Engineer: What surface of the target does this binder cover?

Analyst: A patch of helices and neighbouring loops on the large-subunit ribosomal protein L7AE from Eubacteriales. The binder is a 73-residue minibinder that meets it with its third and fourth helices. Every structure and binding outcome here is computed, and none comes from an assay.

Engineer: The target sequence is: MSGSVFHLLGLSQRAGKTVSGDFAVRENIIKGKVKLLIIAADTSERIKQEYIRIGQSKKVTTKIAFTKHELGSALGKSPRAAVAIMDPNFARGIESLLEGGEA

The starting binder is: MKSKEEEFEEILKELSKLSKKYPKELEKFRKELGFDVKNAIDTLDDLNDLAQDKDDDEAIKVFRKAIRILYSQ

This is the structural model for those sequences.
Amino acid sequence: MSGSVFHLLGLSQRAGKTVSGDFAVRENIIKGKVKLLIIAADTSERIKQEYIRIGQSKKVTTKIAFTKHELGSALGKSPRAAVAIMDPNFARGIESLLEGGEA
Amino acid sequence: MKSKEEEFEEILKELSKLSKKYPKELEKFRKELGFDVKNAIDTLDDLNDLAQDKDDDEAIKVFRKAIRILYSQ
Repeated sequence: MSGSVFHLLGLSQRAGKTVSGDFAVRENIIKGKVKLLIIAADTSERIKQEYIRIGQSKKVTTKIAFTKHELGSALGKSPRAAVAIMDPNFARGIESLLEGGEA
Repeated sequence: MKSKEEEFEEILKELSKLSKKYPKELEKFRKELGFDVKNAIDTLDDLNDLAQDKDDDEAIKVFRKAIRILYSQ
């Protein structure tokens, strides 16, 4: 897990380009505003599948990564099962680091 | 059919049924609701996360509905 991803998450949050919280994430996916969905790895399998399904319905790039605690901490909040990135530039940077920029 | 006030009253009744199971968090929610709805929503998100960890489907439904109603205020 990369400090670079958490740094980008924090910047995205401060720029107003990140949403978290169950309703806010789902609603923004439905509205077509989400560019990247990150689901915490320690989220229950049933809840992960709920997020995957709604993300797929809007063709949102979806990644399973980090813990709920790590995601919450990156945003300055309590643990969060999922985080949605609204900005394409932040989303691309985070996705790149998750997929192959890290050893 | 239902007014926003009626929907809000109904959800408060549903939340009160959960007070025995989530007493500290729901008391925090009730205090915050009187002062800062944004903090009240954050507390409902914390409650929803706790309910998800327990696979408490009934509570998840109530907390999700409560959050939706408060966002519509």

The first round is I67R, in helix 4, where the binder's Ile67 rests against the target's Phe23. Is that beneficial, detrimental or neutral?

Analyst: Strongly detrimental, by prediction. The variant has no reliable pose, so its contacts are unknown. A charged side chain probably makes a poor partner for the aromatic ring that isoleucine covered.

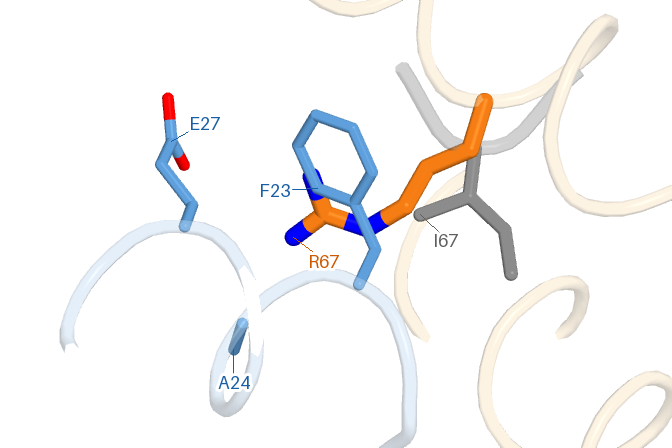
I67R beside target Phe23, Ala24 and Glu27, with the old side chain gray, the new one orange and target residues blue. These views use one predicted model apiece and draw its polar contacts as dashes; the text counts only contacts that most of the models share.

Engineer: In helix 3, the binder's Asp45 lies against target Gly21 and hydrogen-bonds to the backbone of Asp22. Would D45Y help or hurt?

Analyst: It is predicted to hurt relative to the starting design. No dependable arrangement emerges, but a bulky ring plausibly fits badly where a short side chain approached the target's backbone.

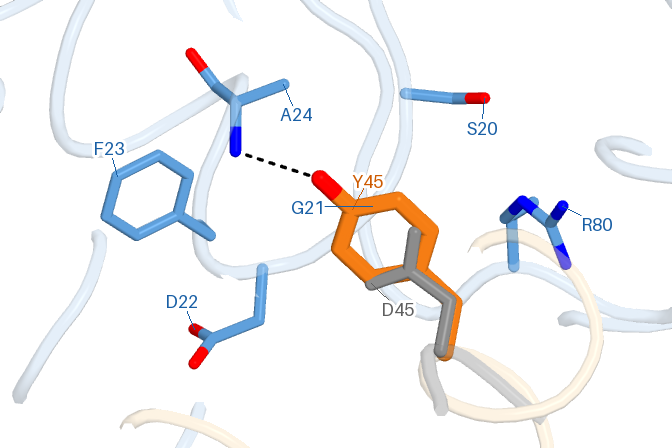
D45Y with nearby target residues, including Gly21, Asp22 and Arg80.

Engineer: The binder's Asp53, also in helix 3, forms a salt bridge with target Lys68. How does D53I compare with the starting design?

Analyst: It falls far short in predicted affinity, and its placement is uncertain. Isoleucine cannot pair with the lysine's charge, which likely explains the loss.

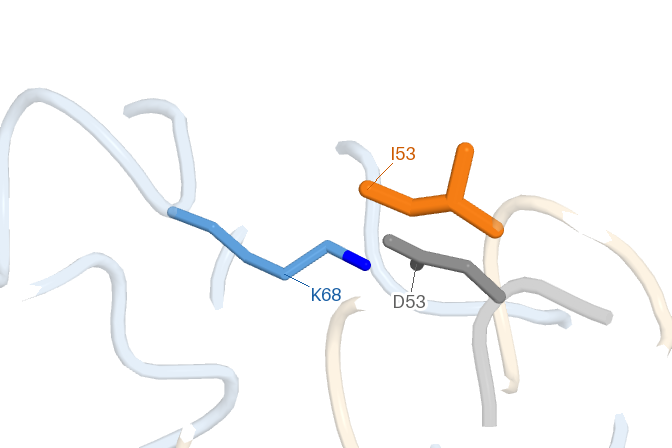
D53I next to target Lys68.

Engineer: Tyr71, in the binder's helix 4, leans on target Phe23 and Ala24. How does Y71K change affinity?

Analyst: The prediction is a steep drop, with no trustworthy pose. A flexible, charged lysine presumably cannot replace the broad face that tyrosine offers this hydrophobic spot.

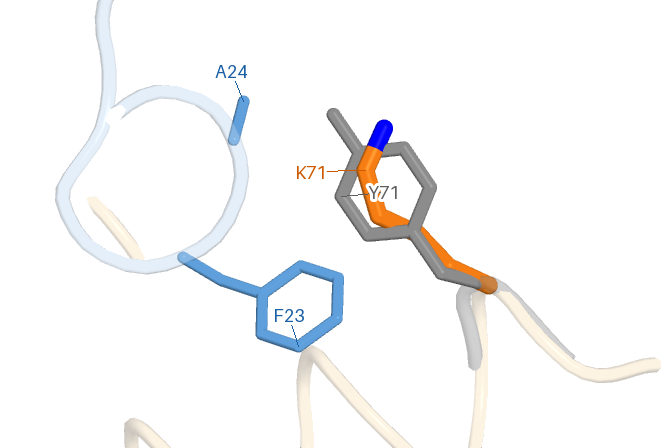
Y71K laid onto the earlier design's pose, with target Phe23 and Ala24.

Engineer: D45K returns to the binder aspartate that touches target Gly21 and the Asp22 backbone. Beneficial, detrimental or neutral?

Analyst: Detrimental, as modelled, and again without a settled pose. Lysine and tyrosine both fare worse here, suggesting that the site prefers a compact hydrogen-bond acceptor. The starting sequence remains the best design so far.

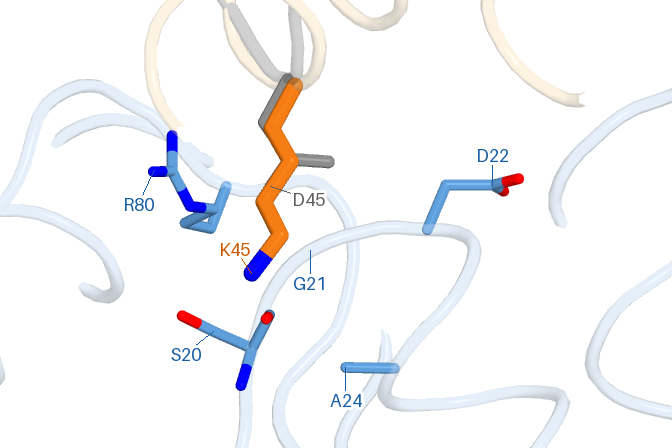
D45K laid onto the earlier design's pose, near target Gly21, Asp22 and Arg80.

Engineer: The binder's Asp49, in helix 3, sits against target Lys68 and forms a salt bridge with it. Would D49E help or hurt?

Analyst: It is predicted to help, and it is carried forward. Glu49 lies against target Arg80 and Ala81 and hydrogen-bonds to the Ala81 backbone. The extra methylene seems to let the same charge reach that loop. Elsewhere, binder Asp42 gains a backbone hydrogen bond with target Arg80, and binder Gln52 gains a hydrogen bond to target Asp22, while binder Asp45 loses its bond to the Asp22 backbone.

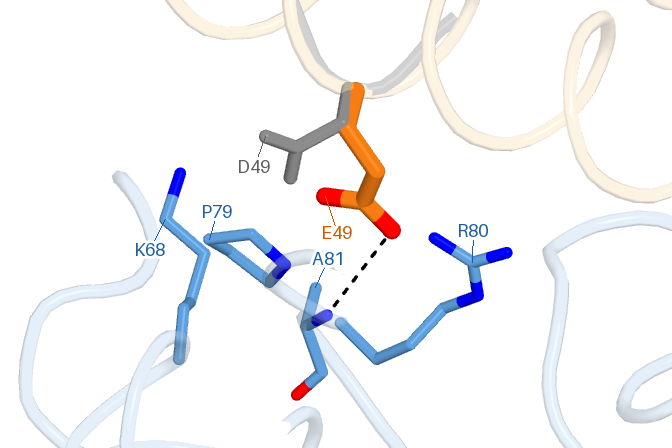
D49E among target Lys68, Pro79, Arg80 and Ala81.

Engineer: Asp55, in a binder loop, forms a salt bridge with target Arg46. How does adding D55Y compare with D49E alone?

Analyst: Its computed affinity falls short. Tyr55 still touches Arg46, but that contact apparently does not make up for the lost charge pairing.

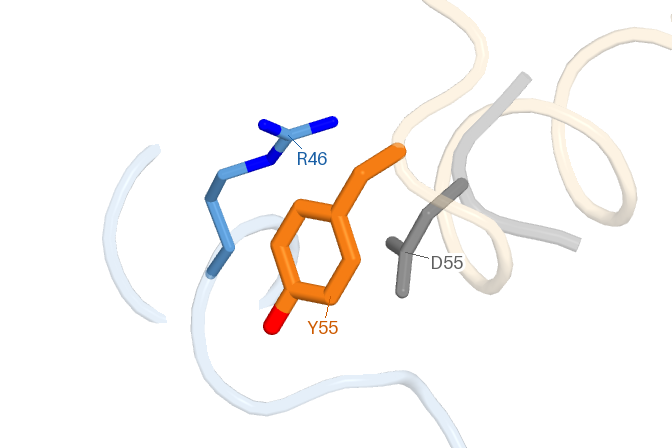
D55Y beside target Arg46.

Engineer: The binder's Asp42, in helix 3, has a salt bridge to target Lys77 and that backbone hydrogen bond with Arg80. What does D42Y do to affinity?

Analyst: It is expected to lower it sharply. Tyr42 finds no lasting contact, binder Glu49 comes away from target Ala81, and binder Gln52 loses its bond to target Asp22. The aspartate may help position the whole helix.

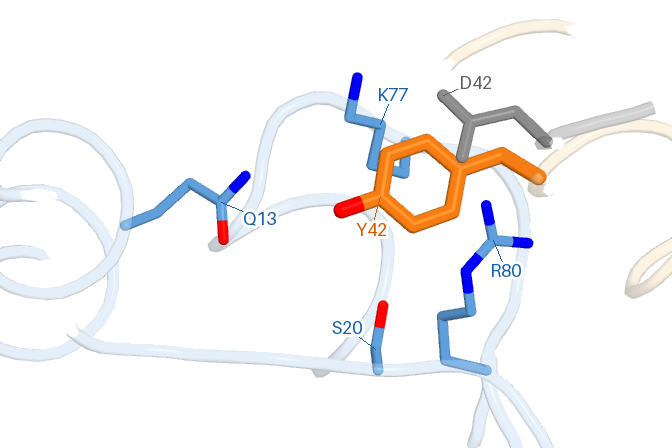
D42Y with target Gln13, Ser20, Lys77 and Arg80.

Engineer: One helical turn along, binder Asp46 pairs with the charge of target Arg80. Which label suits D46H: beneficial, detrimental or neutral?

Analyst: Detrimental, in the prediction. His46 rests on target Ser78 instead. Binder Asp42 trades its Lys77 bridge and backbone bond for a salt bridge to Arg80, and binder Tyr71 leaves target Ala24. Binder Asp45 regains its backbone bond and Glu49 pairs with target Lys68, but these shifts seem not to offset the missing acid.

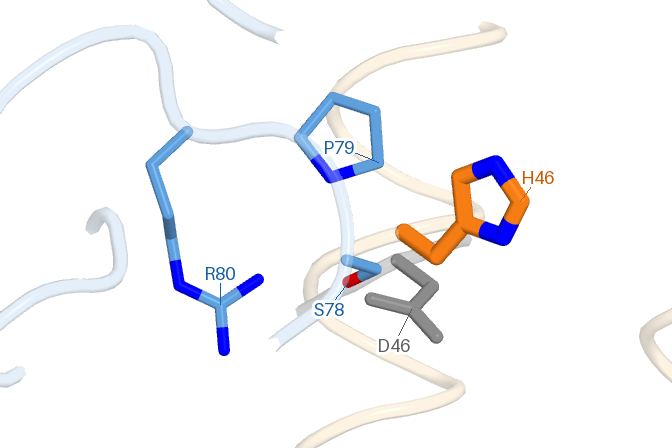
D46H near target Ser78, Pro79 and Arg80.

Engineer: Binder Glu49 touches target Arg80 and Ala81 and bonds to the latter's backbone. Would E49N help or hurt?

Analyst: Hurt, according to the prediction. Asn49 touches and hydrogen-bonds to target Lys68 instead, and binder Asp42 swaps its backbone bond with Arg80 for a salt bridge. Aspartate and asparagine both settle on Lys68 and both trail glutamate, so length probably matters here.

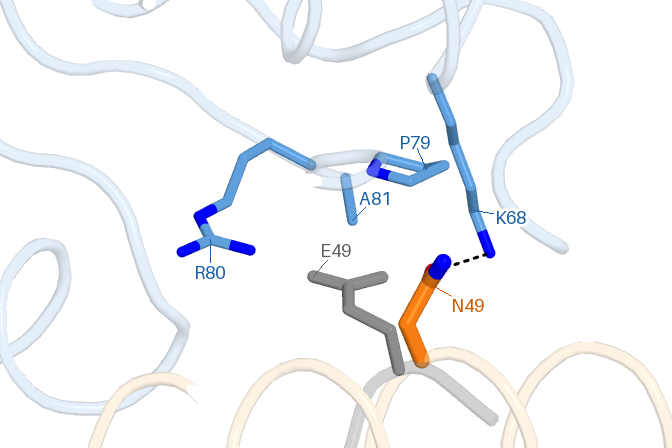
E49N with target Lys68, Pro79, Arg80 and Ala81.

Engineer: Ile60, in the binder's helix 4, only grazes target Arg46. How does I60K compare with the best design so far?

Analyst: It falls far below it in modelled affinity. Lys60 puts a positive charge near Arg46, and repulsion is the likely cause. Among other shifts, binder Glu49 leaves target Arg80 and Ala81 for Lys68, and binder Asn48 loses a hydrogen bond to target Asp22. Even a marginal position can be sensitive to charge.

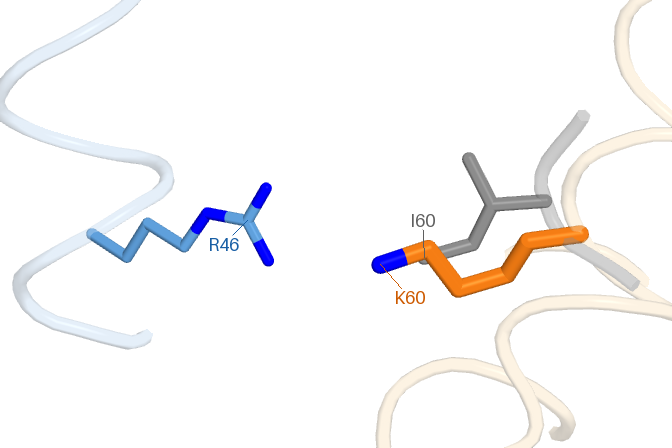
I60K next to target Arg46.

Engineer: Take that binder Asn48, in helix 3, with its bond to target Asp22. How does N48K change affinity?

Analyst: It is predicted to lower it greatly. Lysine might look like a natural partner for aspartate, but no credible pose emerges, so contacts cannot explain the result. Added positive charge facing a largely basic surface is one possibility.

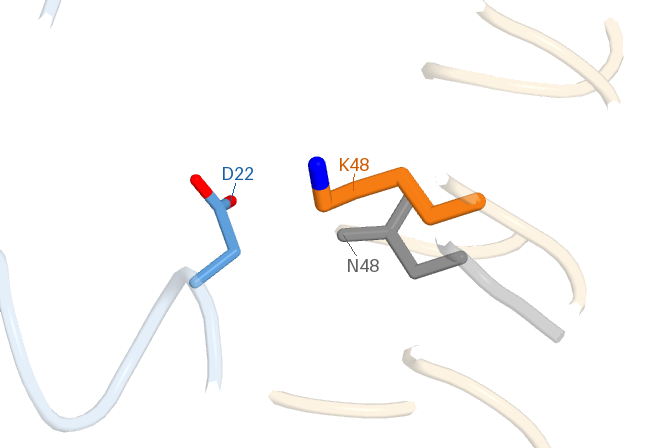
N48K beside target Asp22.

Engineer: D46P replaces the binder aspartate that bridges to target Arg80. Beneficial, detrimental or neutral?

Analyst: Severely detrimental, as computed, with no well-defined placement. Proline removes the charge and also lacks the backbone hydrogen that a helix uses for bonding, so it may distort helix 3.

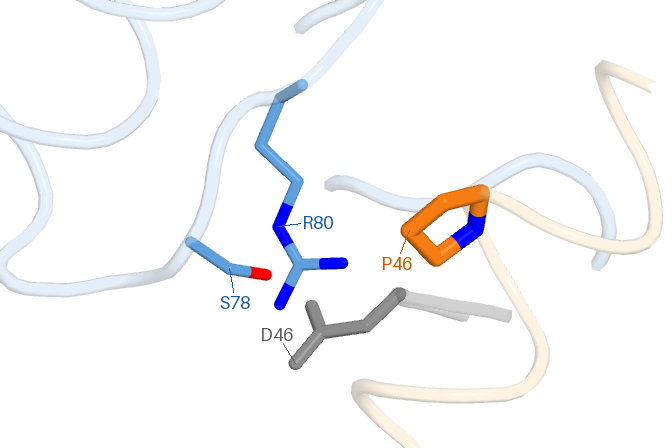
D46P with target Ser78 and Arg80.

Engineer: Would D46A, in place of the same Arg80 partner, help or hurt?

Analyst: It is expected to hurt. Ala46 just brushes target Ser78. Binder Asp42 and Glu49 gain salt bridges to target Arg80 and Lys68 respectively, while Asp42 loses its backbone bond and binder Tyr71 leaves target Ala24. Alanine suits helices, so its shortfall alongside histidine and proline points to the carboxylate as the important feature.

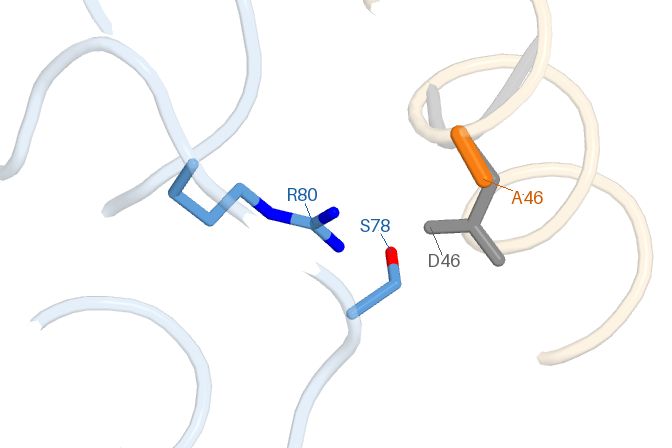
D46A near target Ser78 and Arg80.

Engineer: Asp57, in the binder's helix 4, forms a salt bridge with target Arg46. How does D57V compare with the best design so far?

Analyst: It falls far short in predicted affinity and cannot be placed reliably. Valine takes away a charge partner for Arg46 and is not a strong helix former, and either could contribute. D49E is still the only substitution kept.

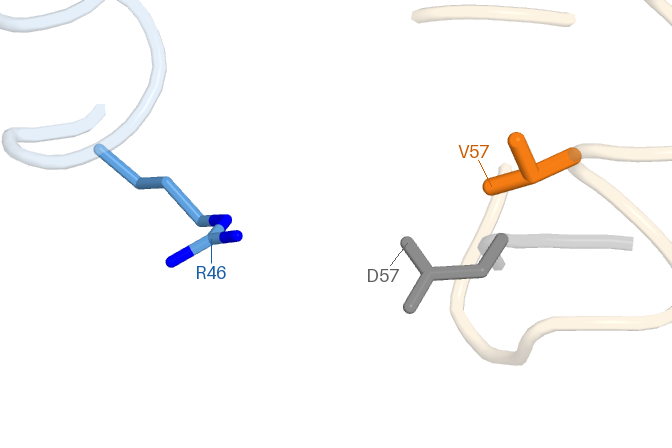
D57V beside target Arg46.

Engineer: The binder's Gln52, in helix 3, hydrogen-bonds to target Asp22 and lies against Ile47. How does Q52D change affinity?

Analyst: It is predicted to raise it greatly, and it joins D49E in the best design so far. Asp52 nestles against target Ser44, hydrogen-bonds to both its side chain and its backbone, and forms a salt bridge with Lys68. A short carboxylate apparently satisfies the loop and the lysine together.

Binder Asp42 also gains a salt bridge to target Arg80, Asp45 recovers its bond to the target's Asp22 backbone, and Glu49 gains a backbone hydrogen bond with Lys68. These gains seem to outweigh the lost links from binder Asn48, Glu49 and Tyr71 to target Asp22, the Ala81 backbone and Ala24, respectively.

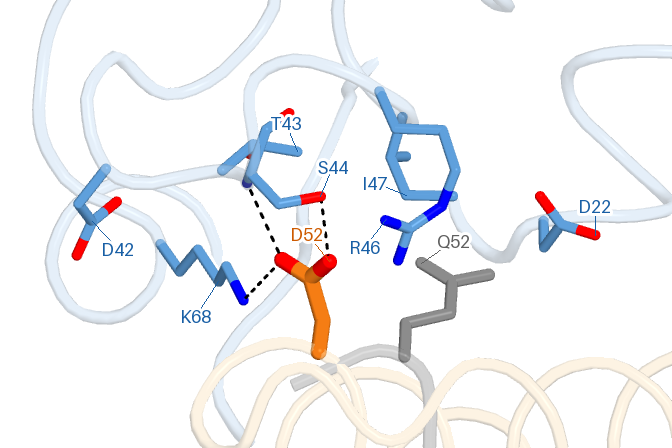
Q52D among target residues including Asp22, Ser44, Ile47 and Lys68.

Engineer: The binder's own Arg68, in helix 4, rests on target Phe23. Is R68Y beneficial, detrimental or neutral?

Analyst: Neutral, by prediction, so arginine stays. Tyr68 lies against Phe23 too, suggesting that either side chain supplies enough surface for the ring.

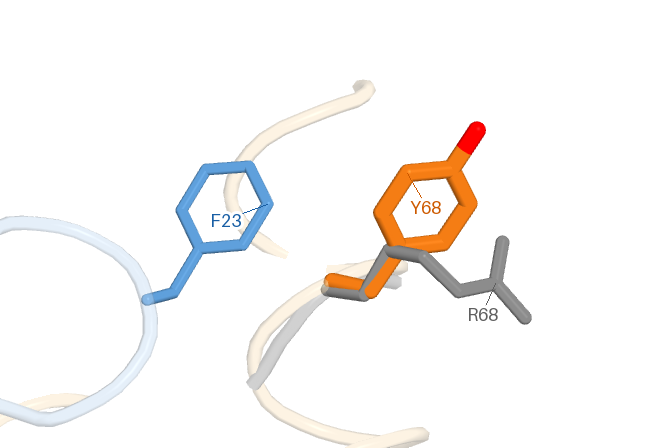
R68Y next to target Phe23.

Engineer: Ser3, in a loop near the binder's amino terminus, has no persistent contact with the target. Would S3T help or hurt?

Analyst: Neither, really: predicted binding is about the same, and serine stays. Thr3 makes no lasting contact either, as fits a conservative substitution away from the interface. Binder Glu49 loses its backbone bond with target Lys68, at no evident cost.

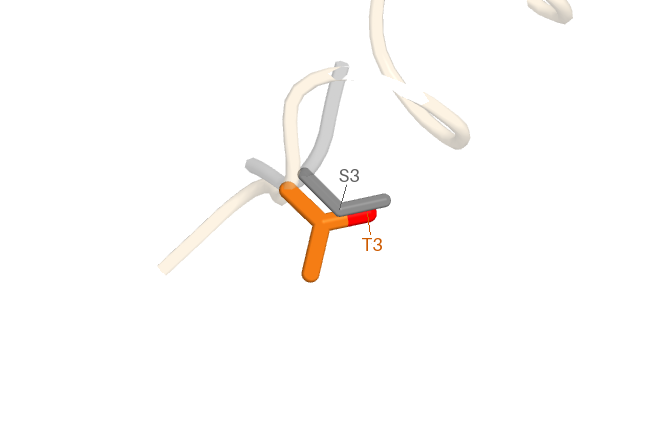
S3T, with no target residue close enough to be drawn.

Engineer: Which design is best overall?

Analyst: The one carrying D49E and Q52D. It is predicted to bind far better than the start, and its interface is modelled with confidence.

Its sequence is: MKSKEEEFEEILKELSKLSKKYPKELEKFRKELGFDVKNAIDTLDDLNELADDKDDDEAIKVFRKAIRILYSQ

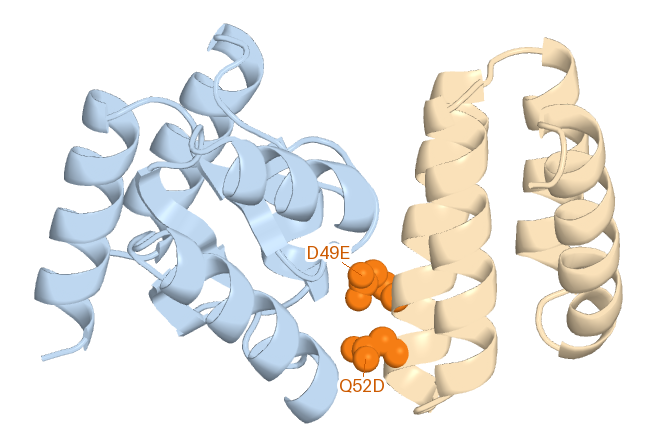
The whole final complex, with the target pale blue, the binder pale orange and the D49E and Q52D side chains as orange spheres.

Engineer: So what does this target want from a binder?

Analyst: The predictions favor an acidic face on helix 3, with binder Asp42 and Asp46 meeting the target loop that carries Lys77 and Arg80, and binder Glu49, Asp52 and Asp53 gathered around target Lys68. Size appears to count as well as charge: the longer glutamate at 49 reaches target Arg80 and Ala81, while short aspartates at 45 and 52 bond to the target's backbone.

Beyond that helix, they favor binder Asp55 and Asp57 near target Arg46, and binder Ile67 and Tyr71 covering target Phe23, with either arginine or tyrosine at 68. Binder Arg64 bridges to target Asp22 and Glu50, though it sits near Arg26 and no round tests it.

They argue against removing those acids, putting proline in helix 3, crowding position 45, or introducing positive charge at binder positions 45, 48, 60, 67 or 71.